Substitutions in a minibinder against a DUF7673 domain-containing protein

The target was a DUF7673 domain-containing protein from Pseudomonadota, and the sequence used may represent just one domain of it. The site combined its N-terminal region with a later stretch of helix and loop, bearing a mix of nonpolar, aromatic and charged side chains.

Target sequence: MTVLDIDPPLAALNRLIAIAQSDTGQARRVADFLLAWWNADDCGRFDFRDLWMVDRTIADDILSVLSLIALRQSYPDAYGLGEAFERLVKDWRPQLGAPSAPHHA

Starting minibinder, 83 residues: MDAEKFSNSELLKQLIEAQEKKDAASQLELTAQSLRRILANPEKSKKLDEGFDLYQQAAMLKGAERKAVLEKLKKVLEESESN

All structures and outcomes here came from computation, and none was measured in an experiment.

The starting binder met the target with its second and third helices. On helix 2, Q27 lay against target G80, T31 against Y79, and L35 against I6 and R72, while R36 formed a salt bridge with D7. On helix 3, D49, F52 and Q56 gathered around target R72, and Q56, A59 and M60 touched A78. Each variant carried one substitution in the binder and was compared with the template, meaning the best design up to that point.

The first variant, M60R, replaced a helix 3 methionine that rested on target Y75 and A78. It was computed to be unfavorable. No reliable placement of the binder emerged, so there were no contacts to explain the cost of a charged side chain in this setting.

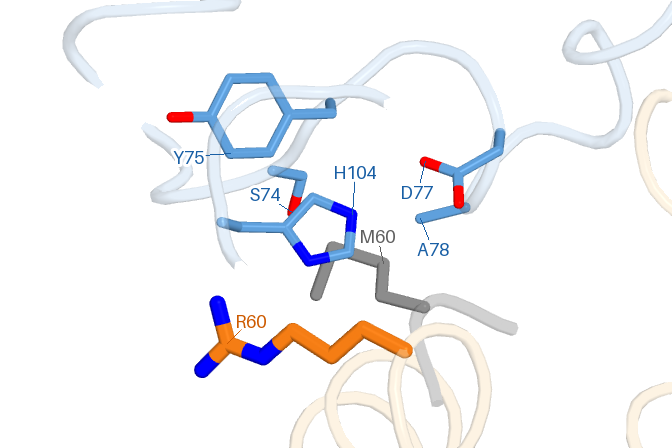
Close-up of M60R, with the old side chain in gray, the new one in orange, and target residues including Y75, D77 and A78 in blue. The close-ups each come from a single predicted structure, whose polar contacts are dashed; the text counts only contacts that most of the models share.

Q56E put a negative charge on helix 3, where the glutamine had hydrogen-bonded to target R72 and S74 and touched A78. The substitution was computed to be favorable, and this variant became the template. E56 formed a salt bridge with R72, hydrogen-bonded to Y79 and lay against S74. The binder also shifted: A24 reached target G80, L28 made a backbone hydrogen bond with Y79, and L35 traded I6 for L10, while R36 parted from D7 and M60 from A78. Pairing a carboxylate with the target's arginine probably drove the gain.

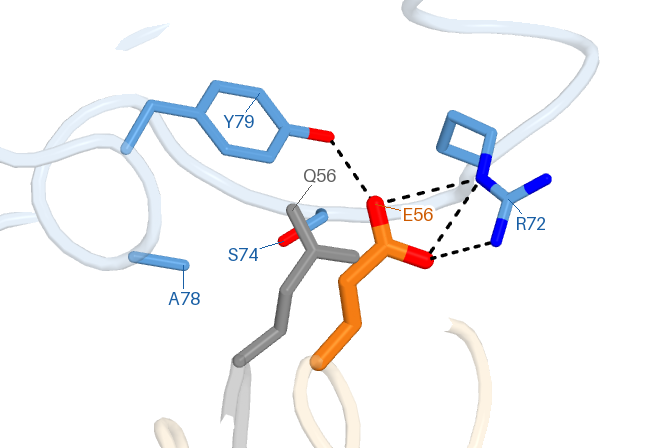
Q56E shown with target R72, S74, A78 and Y79.

E56K then reversed the charge of the glutamate that contacted target R72, S74 and Y79. The result was computed to be strongly unfavorable. The binder could not be placed with confidence, plausibly because lysine both removed the salt bridge and brought a positive charge up to R72.

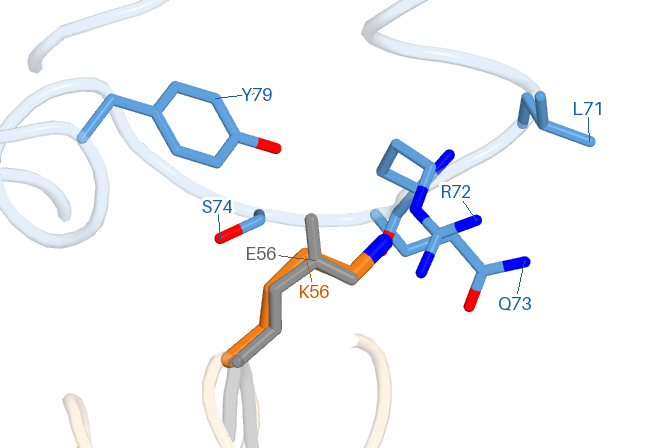
E56K shown with target R72, Q73, S74 and Y79.

On helix 2, T31R exchanged a small threonine lying against target Y79 for a long, charged arginine. This was computed to be highly unfavorable and gave no dependable model of the complex. The space beside Y79 may have been too tight for the larger side chain.

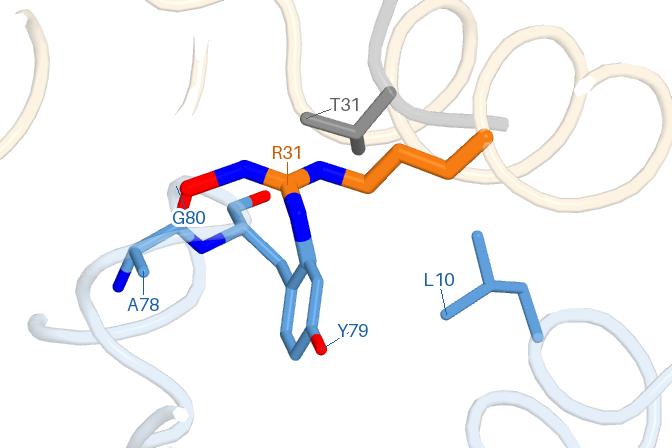
T31R beside target L10, A78, Y79 and G80.

L28V shortened a helix 2 leucine that touched target L81 and shared a backbone hydrogen bond with Y79. The change was computed to be about neutral, so the template kept leucine. Valine lacked the hydrogen bond but contacted G80 and L81, which suggested that a smaller nonpolar residue could still cover enough of this patch.

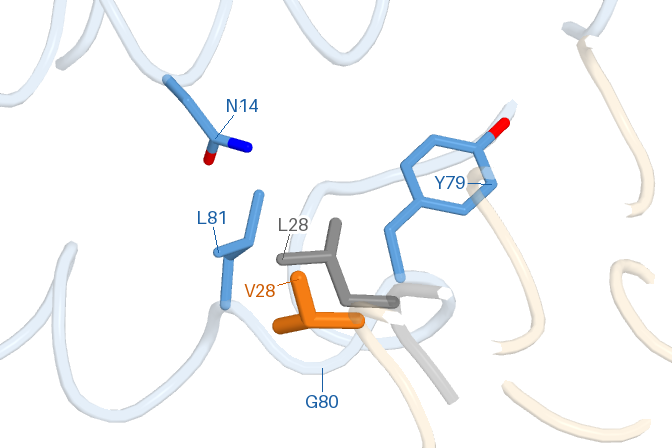
L28V with target N14, Y79, G80 and L81.

In the template, binder Q27 on helix 2 hydrogen-bonded to the backbone of target D77 and A78 and sat against G80. Its replacement in Q27Y was computed to be strongly unfavorable, and the bound arrangement became uncertain. A bulky, rigid ring probably could not reproduce the way a slender amide reached the target's main chain.

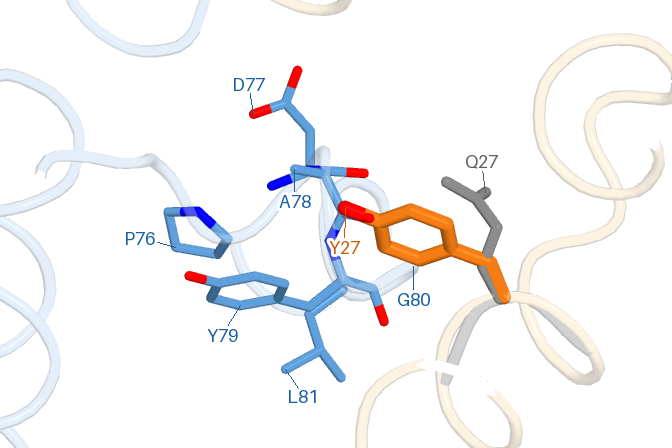
Q27Y alongside target D77, A78, Y79 and G80.

E56M offered a flexible, nonpolar side chain in place of the glutamate that paired with target R72 and hydrogen-bonded to Y79. Computed to be highly unfavorable, the variant had no well-defined position on the target. Methionine could make neither polar interaction, and nonpolar contact apparently did not compensate.

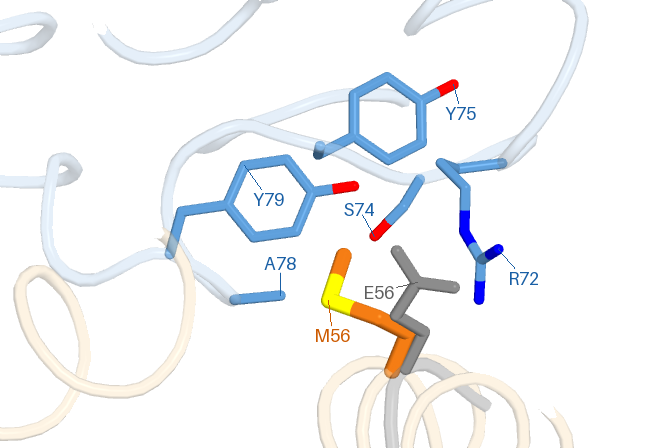
E56M with target R72, S74, A78 and Y79.

Y55R altered a helix 3 tyrosine that lay on target A78 and hydrogen-bonded to its backbone. The effect was computed to be strongly unfavorable. No trustworthy complex was predicted, but one plausible reading was that arginine could not supply the ring's combination of a flat surface and a firmly positioned hydroxyl.

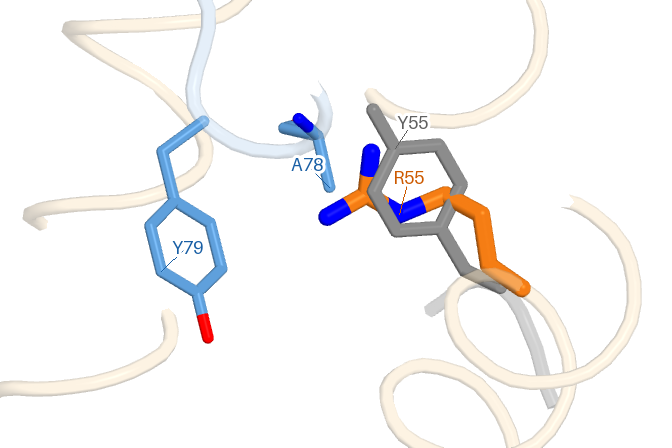
Y55R next to target A78 and Y79.

M60R was next made on the template carrying Q56E, in which the methionine touched only target Y75. Here it was computed to be favorable and was carried forward. R60 lay against both Y75 and D77. On helix 2, T31 gained a hydrogen bond to the backbone of target A78, and L28 settled against L10 and Y79, giving up L81 and its backbone bond, while L35 left L10. Arginine may have suited the neighboring aromatic and acidic residues, but its opposite outcome in the starting design implied that the benefit depended on E56, perhaps through the way that residue seated the binder.

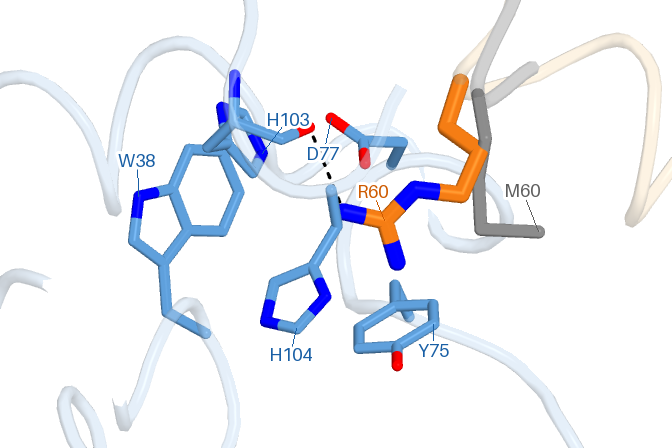
M60R among target W38, Y75, D77 and H103.

L28M introduced a longer, unbranched side chain where leucine now contacted target L10 and Y79. It was computed to be favorable and joined Q56E+M60R in the template. Methionine kept those neighbors and also reached L81. Its length and flexibility probably let it span a hydrophobic patch that leucine and valine had each covered only in part.

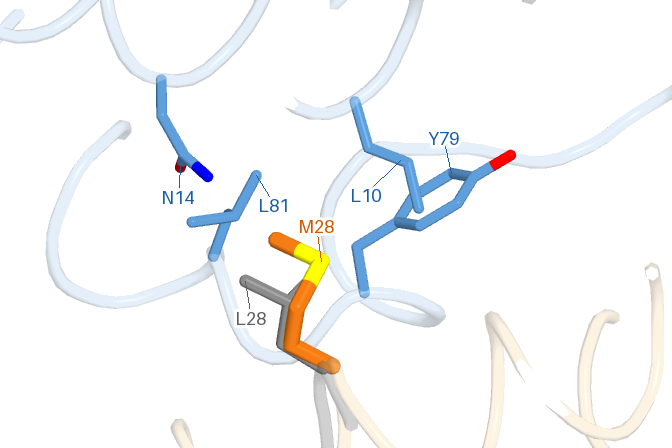
L28M with target L10, N14, Y79 and L81.

R60D placed a short acidic residue where the template's arginine rested on target Y75. The substitution was computed to be strongly unfavorable. Aspartate only grazed Y75, D77 and P102, although binder D53 picked up a salt bridge with target R72. The new side chain was probably too short to cover Y75, and it may have been repelled by D77.

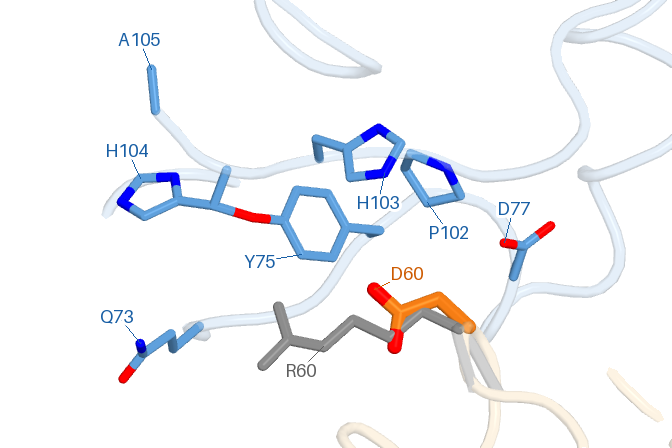
R60D shown with target Y75, D77, P102 and H103.

Binder L39, on helix 2, touched target I6 and L71, and L39I changed its branching without changing its size. This was computed to make little difference, and leucine was retained. Isoleucine contacted target L4 instead, while binder R60 gained contact with H103. One nonpolar contact seemed able to stand in for another here.

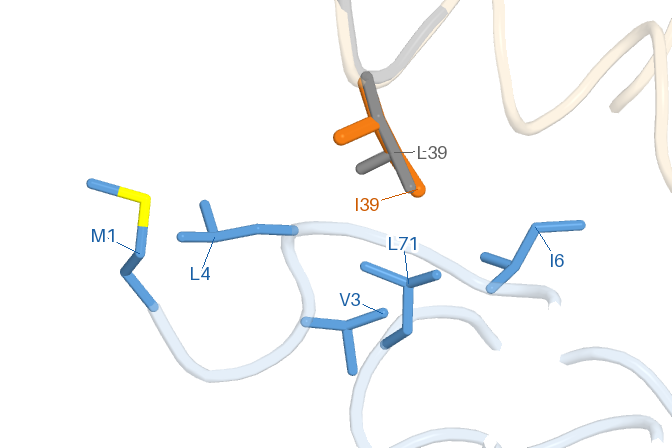
L39I near target V3, L4, I6 and L71.

E56T substituted a short, neutral residue for the glutamate, which at this stage formed a salt bridge with target R72 and a hydrogen bond with S74. The variant was computed to be unfavorable. Threonine touched S74 and A78 but no longer reached R72, and binder L39 lost target I6. Elsewhere, binder D53 paired with R72, and R60 bonded to target D77 and the backbone of W38. These additions apparently fell short of replacing the glutamate's interactions.

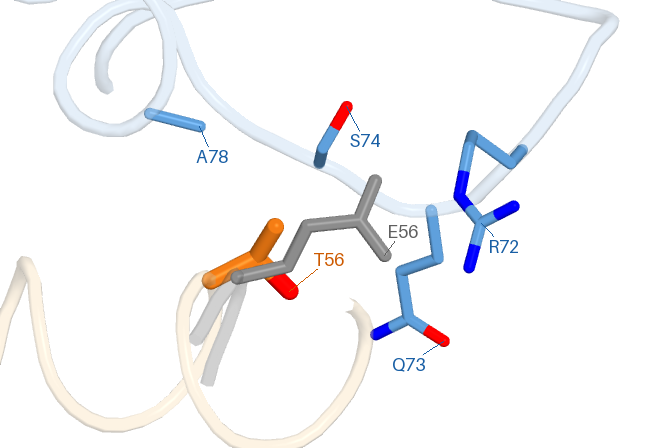
E56T beside target R72, Q73, S74 and A78.

T31I removed the hydroxyl from a threonine that hydrogen-bonded to the backbone of target A78 and lay against Y79. It was computed to be highly unfavorable. Isoleucine touched both residues without the hydrogen bond, and binder Q27 lost its own bond to the D77 backbone, even as R60 gained bonds to target W38 and D77. Together with T31R, this suggested that the position needed a side chain both small and polar.

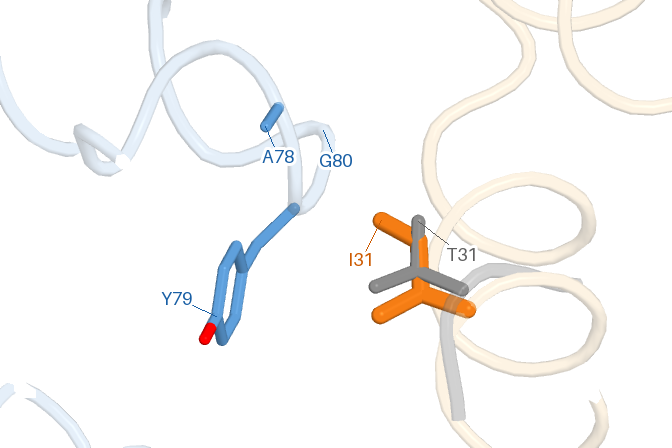
T31I with target A78, Y79 and G80.

D49Q neutralized a helix 3 aspartate that formed a salt bridge with target R72. The outcome was computed to be essentially unchanged, and the template stayed as it was. Glutamine made only marginal contact with R72, but binder D53 took up a salt bridge to it. With E56 still present, a neighboring acid could apparently cover for D49.

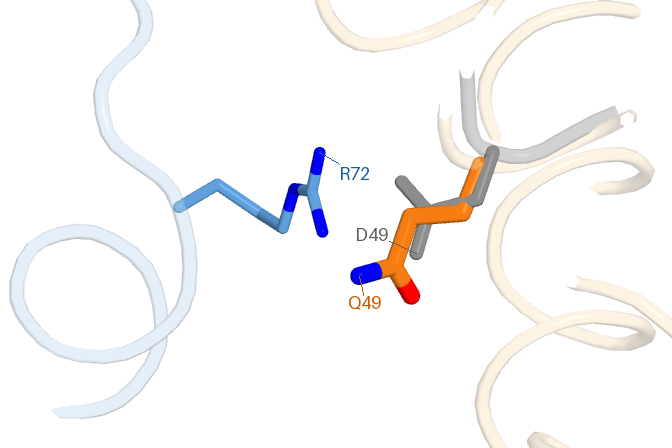
D49Q shown with target R72.

I38V trimmed a single carbon from a helix 2 isoleucine that only brushed target R72. The substitution was computed to be strongly unfavorable. Valine had no consistent contact with the target, and the surrounding interface changed: binder Q27, M28 and L39 lost their respective links to D77, L10 and I6, while R36, F52 and D53 gained links to I6, A78 and R72. The direct contacts of position 38 did not explain the result. Isoleucine may have supported the binder's own helix packing.

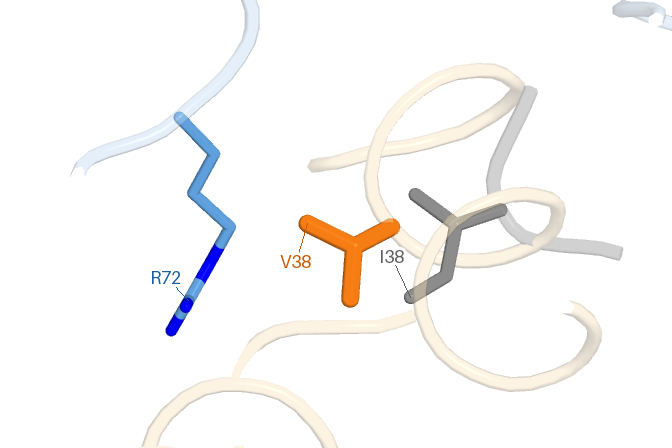
I38V shown with target R72.

Y55R was made again, now on the L28M+Q56E+M60R template, where the tyrosine still lay on target A78 and bonded to its backbone. It was computed to be highly unfavorable in this setting too. Arginine scarcely reached A78, and binder E56 lost its salt bridge with R72, which paired with D53 instead. Binder R36 also replaced L39 against target I6. Tyrosine therefore seemed to help hold its neighbor E56 in position, besides making contacts of its own.

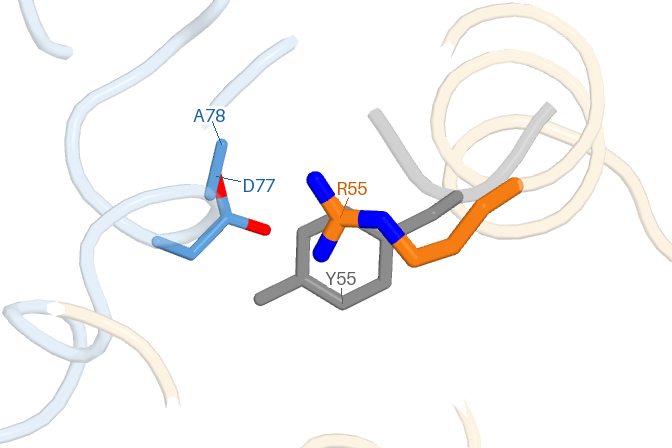
Y55R next to target D77 and A78.

E56Q restored the starting glutamine in place of the glutamate that engaged target R72 and S74. The reversion was computed to be strongly unfavorable. Glutamine hydrogen-bonded to the backbone of Q73 and Y75 and touched S74 and A78, and the backbone of binder D49 bonded to R72. On helix 2, however, Q27, M28 and L39 lost their links to target D77, L10 and I6. Since the amide and the acid are nearly the same shape, the charge was the likely difference.

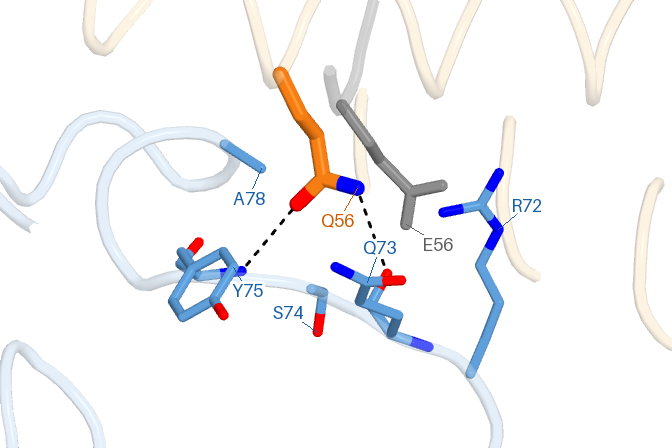
E56Q among target R72, Q73, S74, Y75 and A78.

F52S replaced a helix 3 phenylalanine lying against target R72 with a small, polar serine. This was computed to be highly unfavorable, leaving the binder's placement unresolved. The ring may have held the arginine in position for its acidic partners, supported the binder's fold, or both.

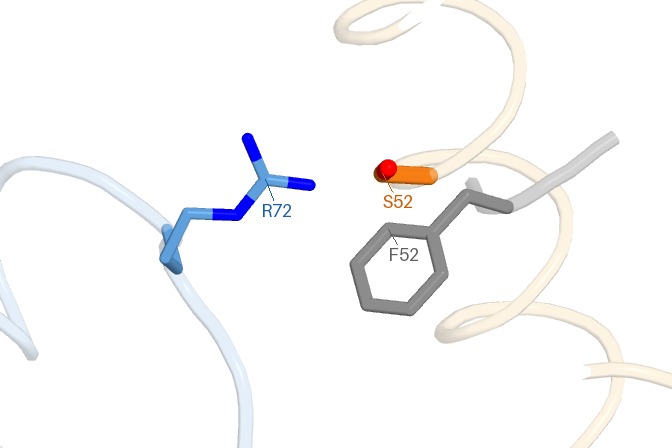
F52S shown with target R72.

The best design overall was L28M+Q56E+M60R. It was computed to be far more favorable than the starting binder, and its interface was predicted with confidence.

Final sequence: MDAEKFSNSELLKQLIEAQEKKDAASQMELTAQSLRRILANPEKSKKLDEGFDLYEQAARLKGAERKAVLEKLKKVLEESESN

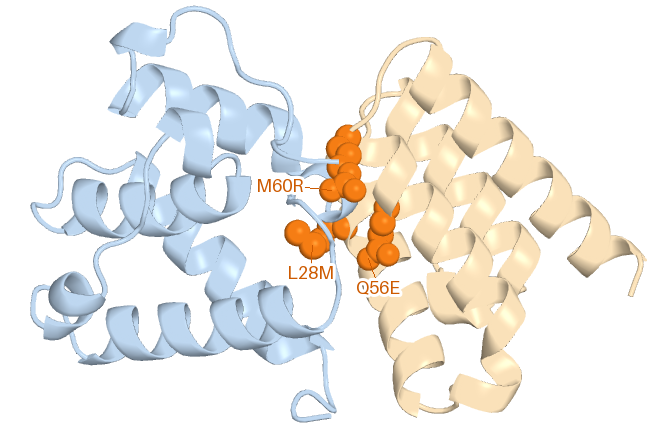
The whole final complex, with the target in pale blue, the binder in pale orange and the side chains of L28M+Q56E+M60R as orange spheres.

Taken together, the predictions favored a binder whose helix 3 met target R72 with a glutamate at position 56 and a phenylalanine at 52, and whose tyrosine at 55 engaged target A78. Once E56 was present, they preferred arginine at 60, beside target Y75 and D77. On helix 2 they favored glutamine at 27 and threonine at 31, both able to hydrogen-bond to the target's backbone, and a long, flexible nonpolar residue at 28 to span target L10, Y79 and L81. Isoleucine at 38 was preferred to valine despite its minimal contact. Binder A24, L35, R36 and A59 completed the modelled interface but were never varied.

The predictions tolerated isoleucine at binder position 39 and glutamine at 49. They weighed against neutral or positive residues at 56, aspartate at 60, bulkier replacements at 27 or 31, and removal of the aromatic ring at 52 or 55.